Q: The target is a PAS domain S-box-containing protein from Palleronia: MTDTSTAGHGDHALPASVIEILSRSEVPIVFADAGLDDAPLIYANDAFCRLSGYDRDEVVGRNCRFLQPPQGAGPVRERIRAFMANDAKTQDRFLISNVRKSGERFLNLLYMSKLRRPGKPTLFLGSQFDITKFTARGADAFDDALASDIQQINALTSQSGWPMLSSTATLASSFETIIQAKLND

The starting design is a 66-residue minibinder: MSPEKRRYKIRLTPLLNEVIGMAERGIKENEEMVKKAGKKDEQHYKDEVERLKEMKKFFQKALANL

A model of the two together, with the target as the first chain:
Amino acid sequence: MTDTSTAGHGDHALPASVIEILSRSEVPIVFADAGLDDAPLIYANDAFCRLSGYDRDEVVGRNCRFLQPPQGAGPVRERIRAFMANDAKTQDRFLISNVRKSGERFLNLLYMSKLRRPGKPTLFLGSQFDITKFTARGADAFDDALASDIQQINALTSQSGWPMLSSTATLASSFETIIQAKLND
Amino acid sequence: MSPEKRRYKIRLTPLLNEVIGMAERGIKENEEMVKKAGKKDEQHYKDEVERLKEMKKFFQKALANL
């Protein structure tokens, strides 16, 4: 039975078409499985590994709280838990203080979405944006960073017909839409 | 202003307002944690308040310059 390995490596738990999209992306992306104890990460792409400083094998199987400082993320953790428990809400956004493996702090704009799989537990899609870099740059430099991401998303969305229009929220929504469509195939 | 720049302004404005709002919420929440924290953790929450205030100011300036 090919599905008896329900808590396996991210490559085995997700369709190959989804992995192909995510492996090319410069957007840090993770999946967590709501059906497994403590909602562990089941996938992280290379962009996430570069953002966090961890190798994929260090993060798969862990709840993403390992990115939080020793004192925890504070009150935002409770809002994330409430989102995960609220079946009526399908997406939300959080501003979280995180720490890379190196010990460097950064502010993570985390976009979370819930993805449905037929006959399987909900996946949580996490898109991360390190916005600490934006505090050192003006608005024009902000536009340059977004233009690169938009160009990549436009390439991805041409496969599904979704135009990518401008923002980090739009970028995260576009990935949610593409991945959900592929999961429903 | 070019059509592409105008399009960016329209799309970036809601994002910048949203991030400013998230920063404001985070400031308020961390200020409450300063009141509740023991002396061991108090400075951590004060530092988070200052980081969020700096971020808020940055994005407010970015919004004003759209």
């Amino acid at each position: 039975m090919t599905d008896t390995s329900t808590a396996g490596h991210g490559d085995h738990a997700l369709p190959a078409s989804v992995i192909e999209i995510l492996s090319r992306s410069e957007v840090p992306i993770v999946f967590a499985d709501a059906g497994l104890d403590d909602a562990p990460l089941i996938y992280a792409n290379d962009a996430f590994c570069r953002l966090s400083g961890y190798d994929r094998d260090e993060v798969v199987g862990r709840n993403c709280r390992f990115l939080q400082p020793p004192q925890g993320a504070g009150p935002v953790r409770e809002r994330i838990r409430a989102f995960m428990a609220n079946d009526a809400k399908t997406q939300d956004r959080f501003l979280i203080s995180n720490v890379r493996k190196s010990g460097e702090r950064f502010l993570n704009l985390l976009y979370m979405s819930k993805l449905r799989r037929p006959g399987k537990p909900t996946l949580f899609l996490g898109s991360q944006f390190d916005i600490t870099k934006f505090t050192a740059r003006g608005a024009d430099a902000f536009d340059d960073a977004l233009a690169s991401d938009i160009q990549q998303i436009n390439a991805l969305t041409s496969q599904s017909g979704w135009p990518m229009l401008s923002s980090t929220a739009t970028l995260a929504s576009s990935f949610e839409t593409i991945i959900q469509a592929k999961l429903n195939d | 202003m070019s059509p592409e720049k105008r399009r960016y302004k329209i799309r970036l404005t809601p994002l910048l307002n949203e991030v400013i709002g998230m920063a404001e919420r985070g400031i308020k929440e961390n200020e409450e944690m300063v009141k509740k924290a023991g002396k061991k953790d108090e400075q951590h929450y004060k530092d988070e308040v200052e980081r969020l205030k700096e971020m808020k100011k940055f994005f407010q300036k970015a919004l004003a310059n759209l």

Where is the site?

A: It includes target strand residues R93 to S97 and R105 to Y111, loops around Q71, F134 and S166, and helical residues such as P75, R79 and D140. Every residue named here with a number above 66 is the target's, and the rest are the binder's. Structures and outcomes are computed rather than measured, with each mutation judged by how a model scores the predicted interface.

Q: What does E29K do?

A: It is inferior by the score, so the start remains the parent sequence. The binder cannot be placed reliably with either charge at this helix 1 position, leaving no contacts to explain the result.

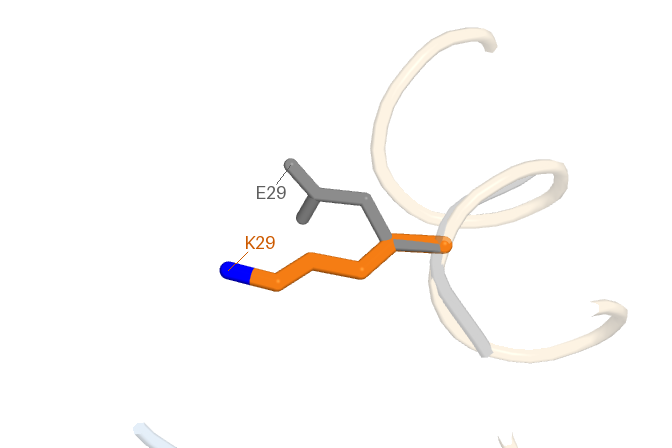
E29K has no target residue near enough to draw; close-ups show old side chains in gray, new ones in orange and target residues in blue. Throughout, dashed lines are the polar contacts of just the one model drawn; the description keeps to bonds found in a majority of the models.

Q: And L15F, in the same helix?

A: It is predicted to be helpful and is kept. The binder now takes a defined position, with F15 against target L109. The larger ring may give it a hydrophobic foothold on that strand.

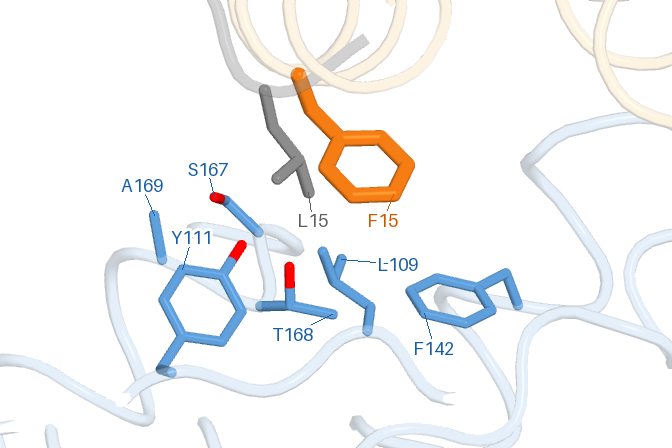
L15F with target L109, Y111, F142 and T168.

Q: What about R11Y with F15L?

A: The pair is predicted to be harmful and is dropped. In the parent sequence, R11 hydrogen-bonds to target S166 and F15 meets L109; here the placement becomes uncertain again. Undoing L15F plausibly contributes, though R11Y may too.

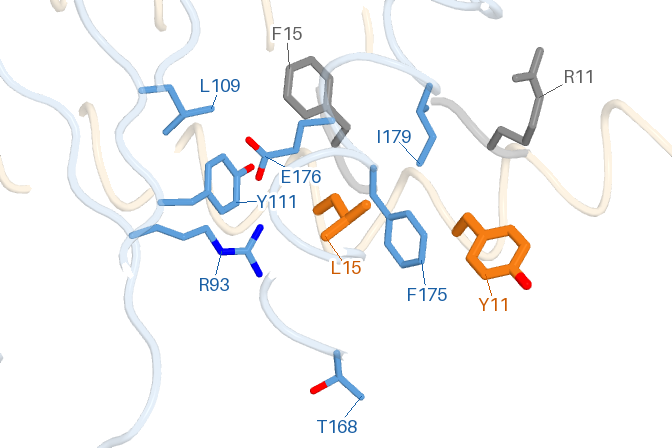
F15L and R11Y with target R93, L109, Y111 and F175.

Q: How do R25Q and H44Y fare together?

A: They leave the score about level and are not adopted. Q25 removes a positive charge beside target R79 but keeps little contact with it. In helix 2, Y44 reaches P69 and R105 as well as the histidine's partner, Q71. The binder shifts, and gains and losses may cancel.

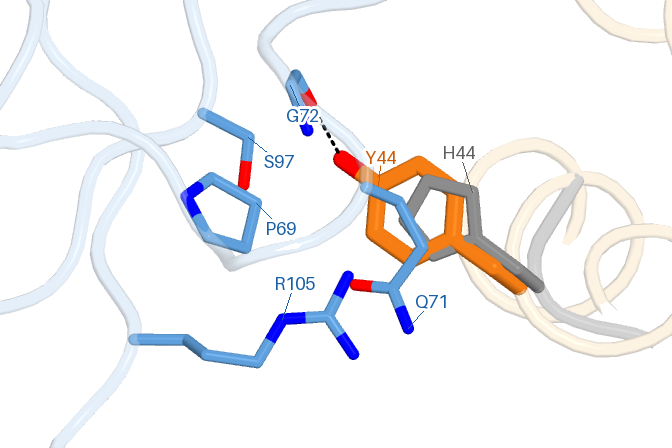
H44Y with target P69, Q71 and R105.

Q: What about Y8V, early in helix 1?

A: It is predicted to be harmless, without enough benefit to be kept. Y8 has no consistent partner, whereas V8 meets target T157, a contact that seems to add little overall.

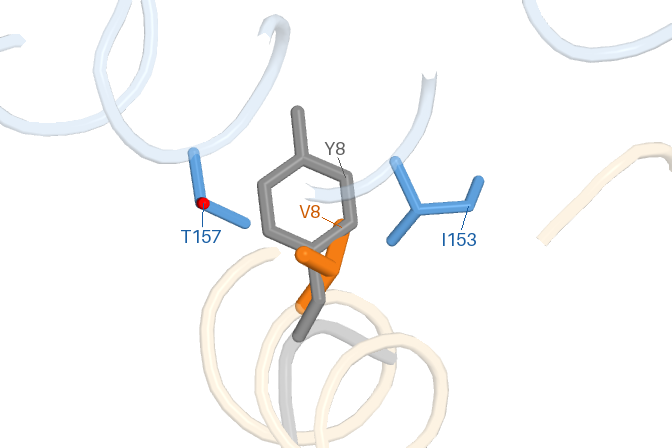
Y8V with target I153 and T157.

Q: And L12F with R51K?

A: This design is inferior by the score and is set aside. L12 lies against target S166 and R51 near R105 beforehand, but the mutant has no dependable placement. Neither mutation can be blamed individually.

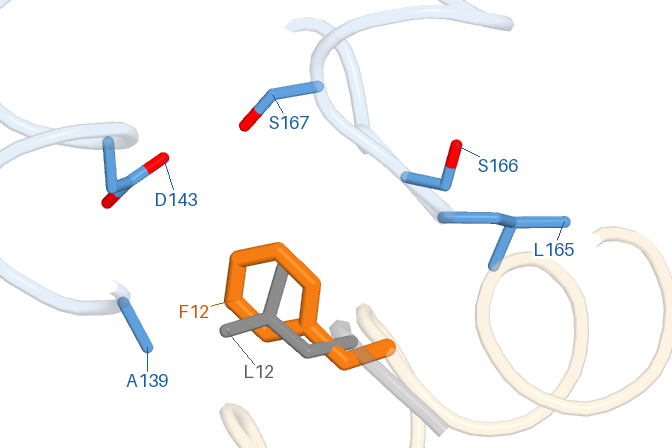
L12F with target A139, D143 and S166.

Q: What does R25L do?

A: It is neutral by the score, so the parent sequence stands. Leucine keeps the contact with target R79 without the like charge, while L12 loses S166. Neither uncharged replacement brings a gain, suggesting that this repulsion costs little.

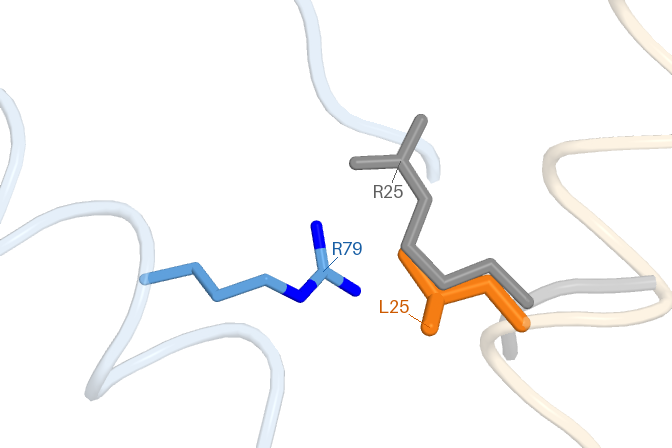
R25L with target R79.

Q: How about Y8R with E18M?

A: The pair is predicted to stabilize the complex, and both carry forward. R8 forms a salt bridge with target D140, where tyrosine had no steady partner. M18 rests against R93, as glutamate did, and a shift brings F15 onto F134. The new charge pair is a plausible cause, but neither mutation is tested alone.

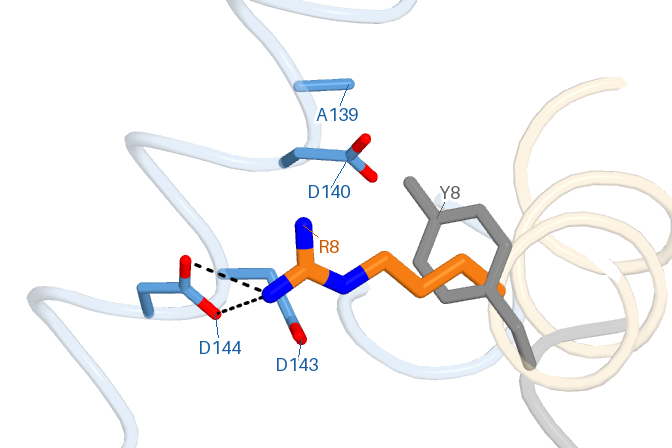
Y8R with target A139, D140, D143 and D144.

Q: What happens with E48M, in helix 2?

A: It is predicted to be harmful, so E48 stays. Glutamate only grazes target S97, and methionine finds no lasting partner. The binder moves and F15 trades F134 for F142, so the cost may lie partly away from the mutation.

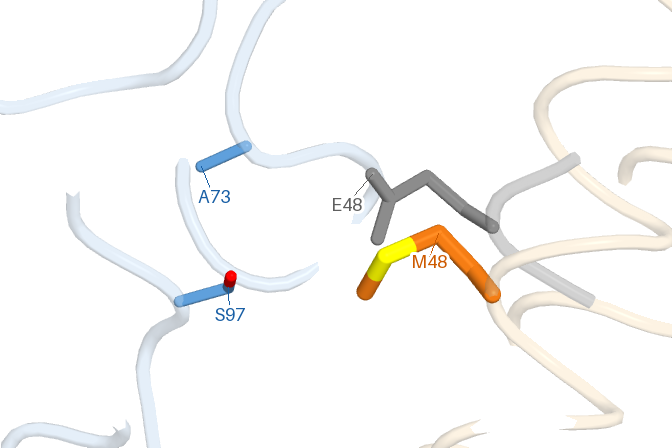
E48M with target A73 and S97.

Q: And F58Y, further along that helix?

A: It is superior by the score and joins the parent sequence. Phenylalanine only brushes target F134, while tyrosine lies against it and hydrogen-bonds to its backbone. The added hydroxyl probably suits a loop with exposed backbone groups. L52 also gains contact with L107.

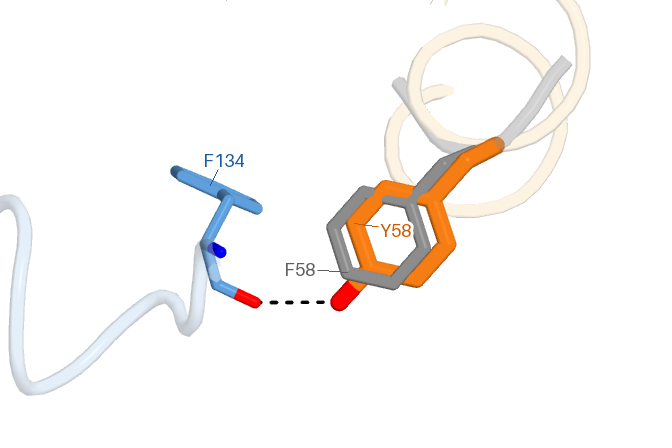
F58Y with target F134.

Q: What does E48F do?

A: It is predicted to destabilize the complex greatly and is rejected. In the current parent sequence, E48 hydrogen-bonds to target S97 and forms a salt bridge with R105. Phenylalanine touches S97 and L107 but can make neither bond, and the binder shifts. Together with E48M, this suggests that hydrophobic bulk is a poor substitute for the carboxylate.

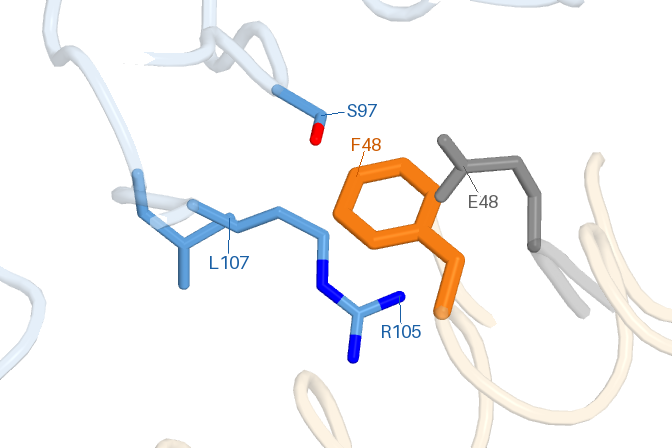
E48F with target S97, R105 and L107.

Q: How does M33F fare, in helix 1?

A: It scores about the same and is not kept. Methionine already touches target P75, and the ring adds G74. Other contacts form nearby while L52 loses L107, with no clear net benefit.

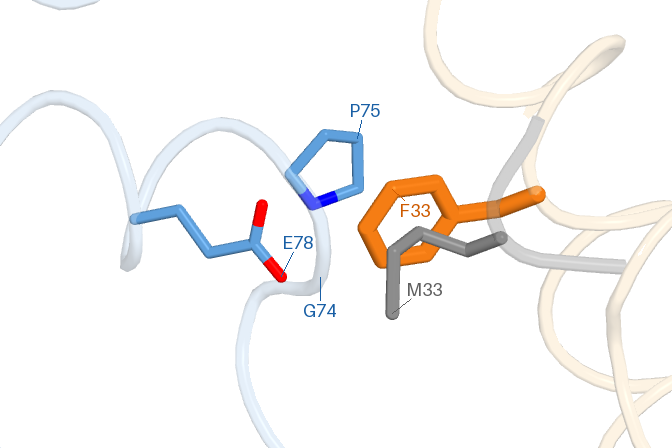
M33F with target G74, P75 and E78.

Q: And R51W?

A: This design is far superior by the score and becomes the parent sequence. Arginine puts a positive charge from helix 2 near target R105. Tryptophan instead lies against R105, F106 and T132, spanning a strand and a loop as the binder shifts. Both the broad ring and relief of repulsion could contribute.

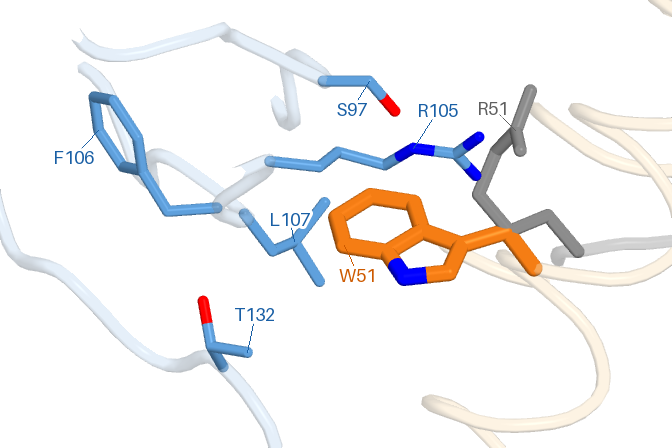
R51W with target R105, F106 and T132.

Q: What about L52I, next door?

A: It is predicted to be harmless but brings no gain, so leucine stays. L52 now only skims target L107, and isoleucine has no steady contact, so there seems little to lose.

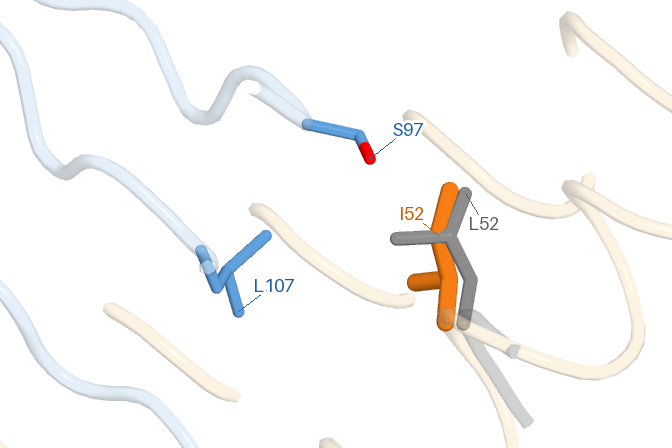
L52I with target S97 and L107.

Q: And H44Q with W51V?

A: The pair is predicted to be very harmful and is discarded. Q44 keeps the contact with target Q71, but V51 hardly reaches R105 and loses F106 and T132. M55 and Y58 also lose K133. The missing ring is the likelier cause, although this design does not isolate it.

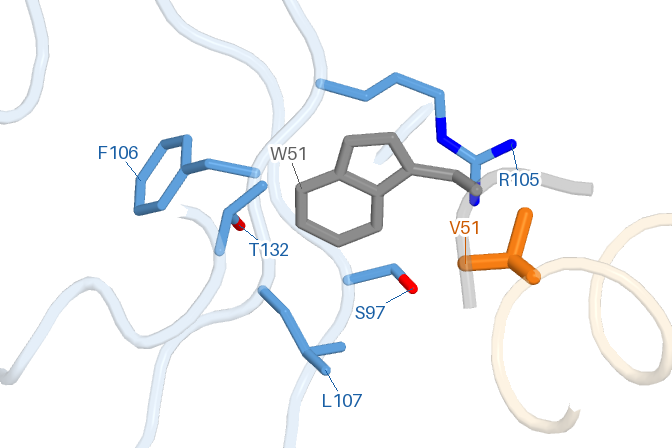
W51V with target R105, F106 and T132.

Q: What does W51Q do alone?

A: It is far inferior by the score, and W51 stays. Glutamine hydrogen-bonds to target S97 and R105, but gives up tryptophan's broad contact, and F59 loses L107. Since glutamine is also uncharged, tryptophan's advantage probably depends on its large aromatic surface.

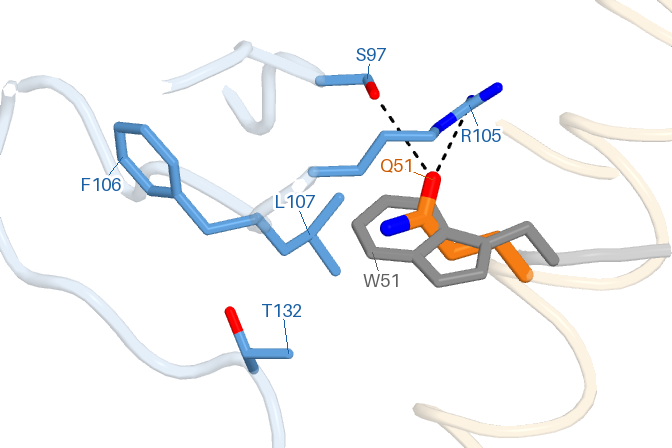
W51Q with target S97, R105, F106 and T132.

Q: How about A23R, in helix 1?

A: It is predicted to destabilize the complex severely and is not kept. Alanine sits just within reach of target L95, and with arginine the binder has no reliable placement. A long, charged side chain may not fit beside this hydrophobic patch.

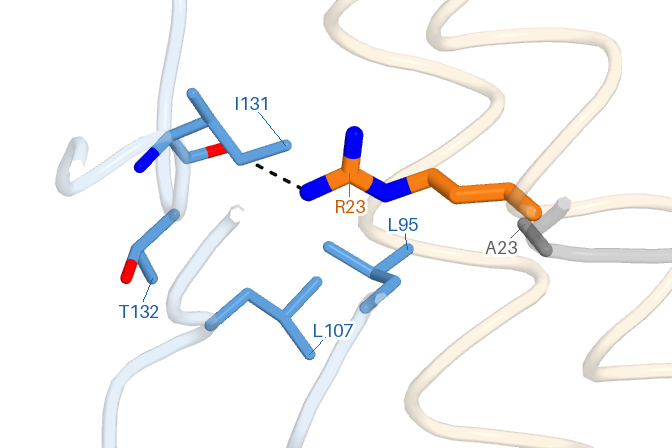
A23R with target L95, L107, I131 and T132.

Q: Which design is best overall?

A: The one carrying Y8R, L15F, E18M, R51W and F58Y. It is far superior to the start by the score, and its interface is predicted with confidence: MSPEKRRRKIRLTPFLNMVIGMAERGIKENEEMVKKAGKKDEQHYKDEVEWLKEMKKYFQKALANL

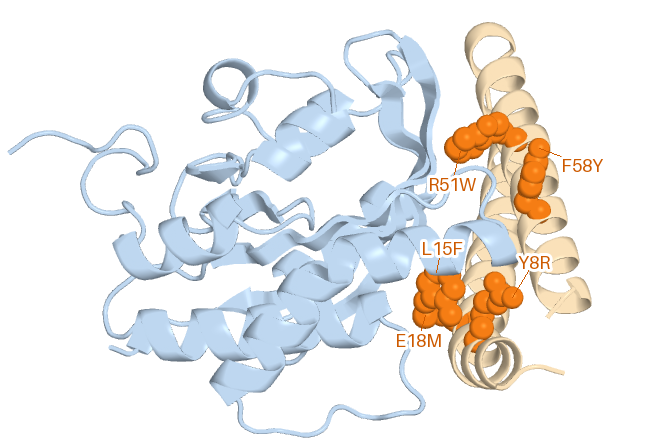
The final complex, with the target pale blue, the binder pale orange and side chains that differ from the start as orange spheres.

Q: What does this target want from a binder?

A: The predictions favor two helices presenting a hydrophobic face with well-placed aromatic rings. Single mutations support phenylalanine at 15, against target L109 and F134; tryptophan at 51, across R105, F106 and T132; and tyrosine at 58, which ends up beside K133 and T135. M18, V19, M22, M55 and F59 fill out that face, though their separate contributions are untested.

Around it, the modelled complex pairs binder R8 and R11 with target D140 and D143, and binder E29 with R79. Glutamate is also favored at 48, near S97 and R105, although its contacts vary between designs.

The predictions argue against hydrophobic replacements at 48, smaller side chains in place of W51, and arginine at 23, where space appears limited. The changes tried at 25, 33 and 52 offer little, so an extra contact or one less like charge does not by itself make a better design.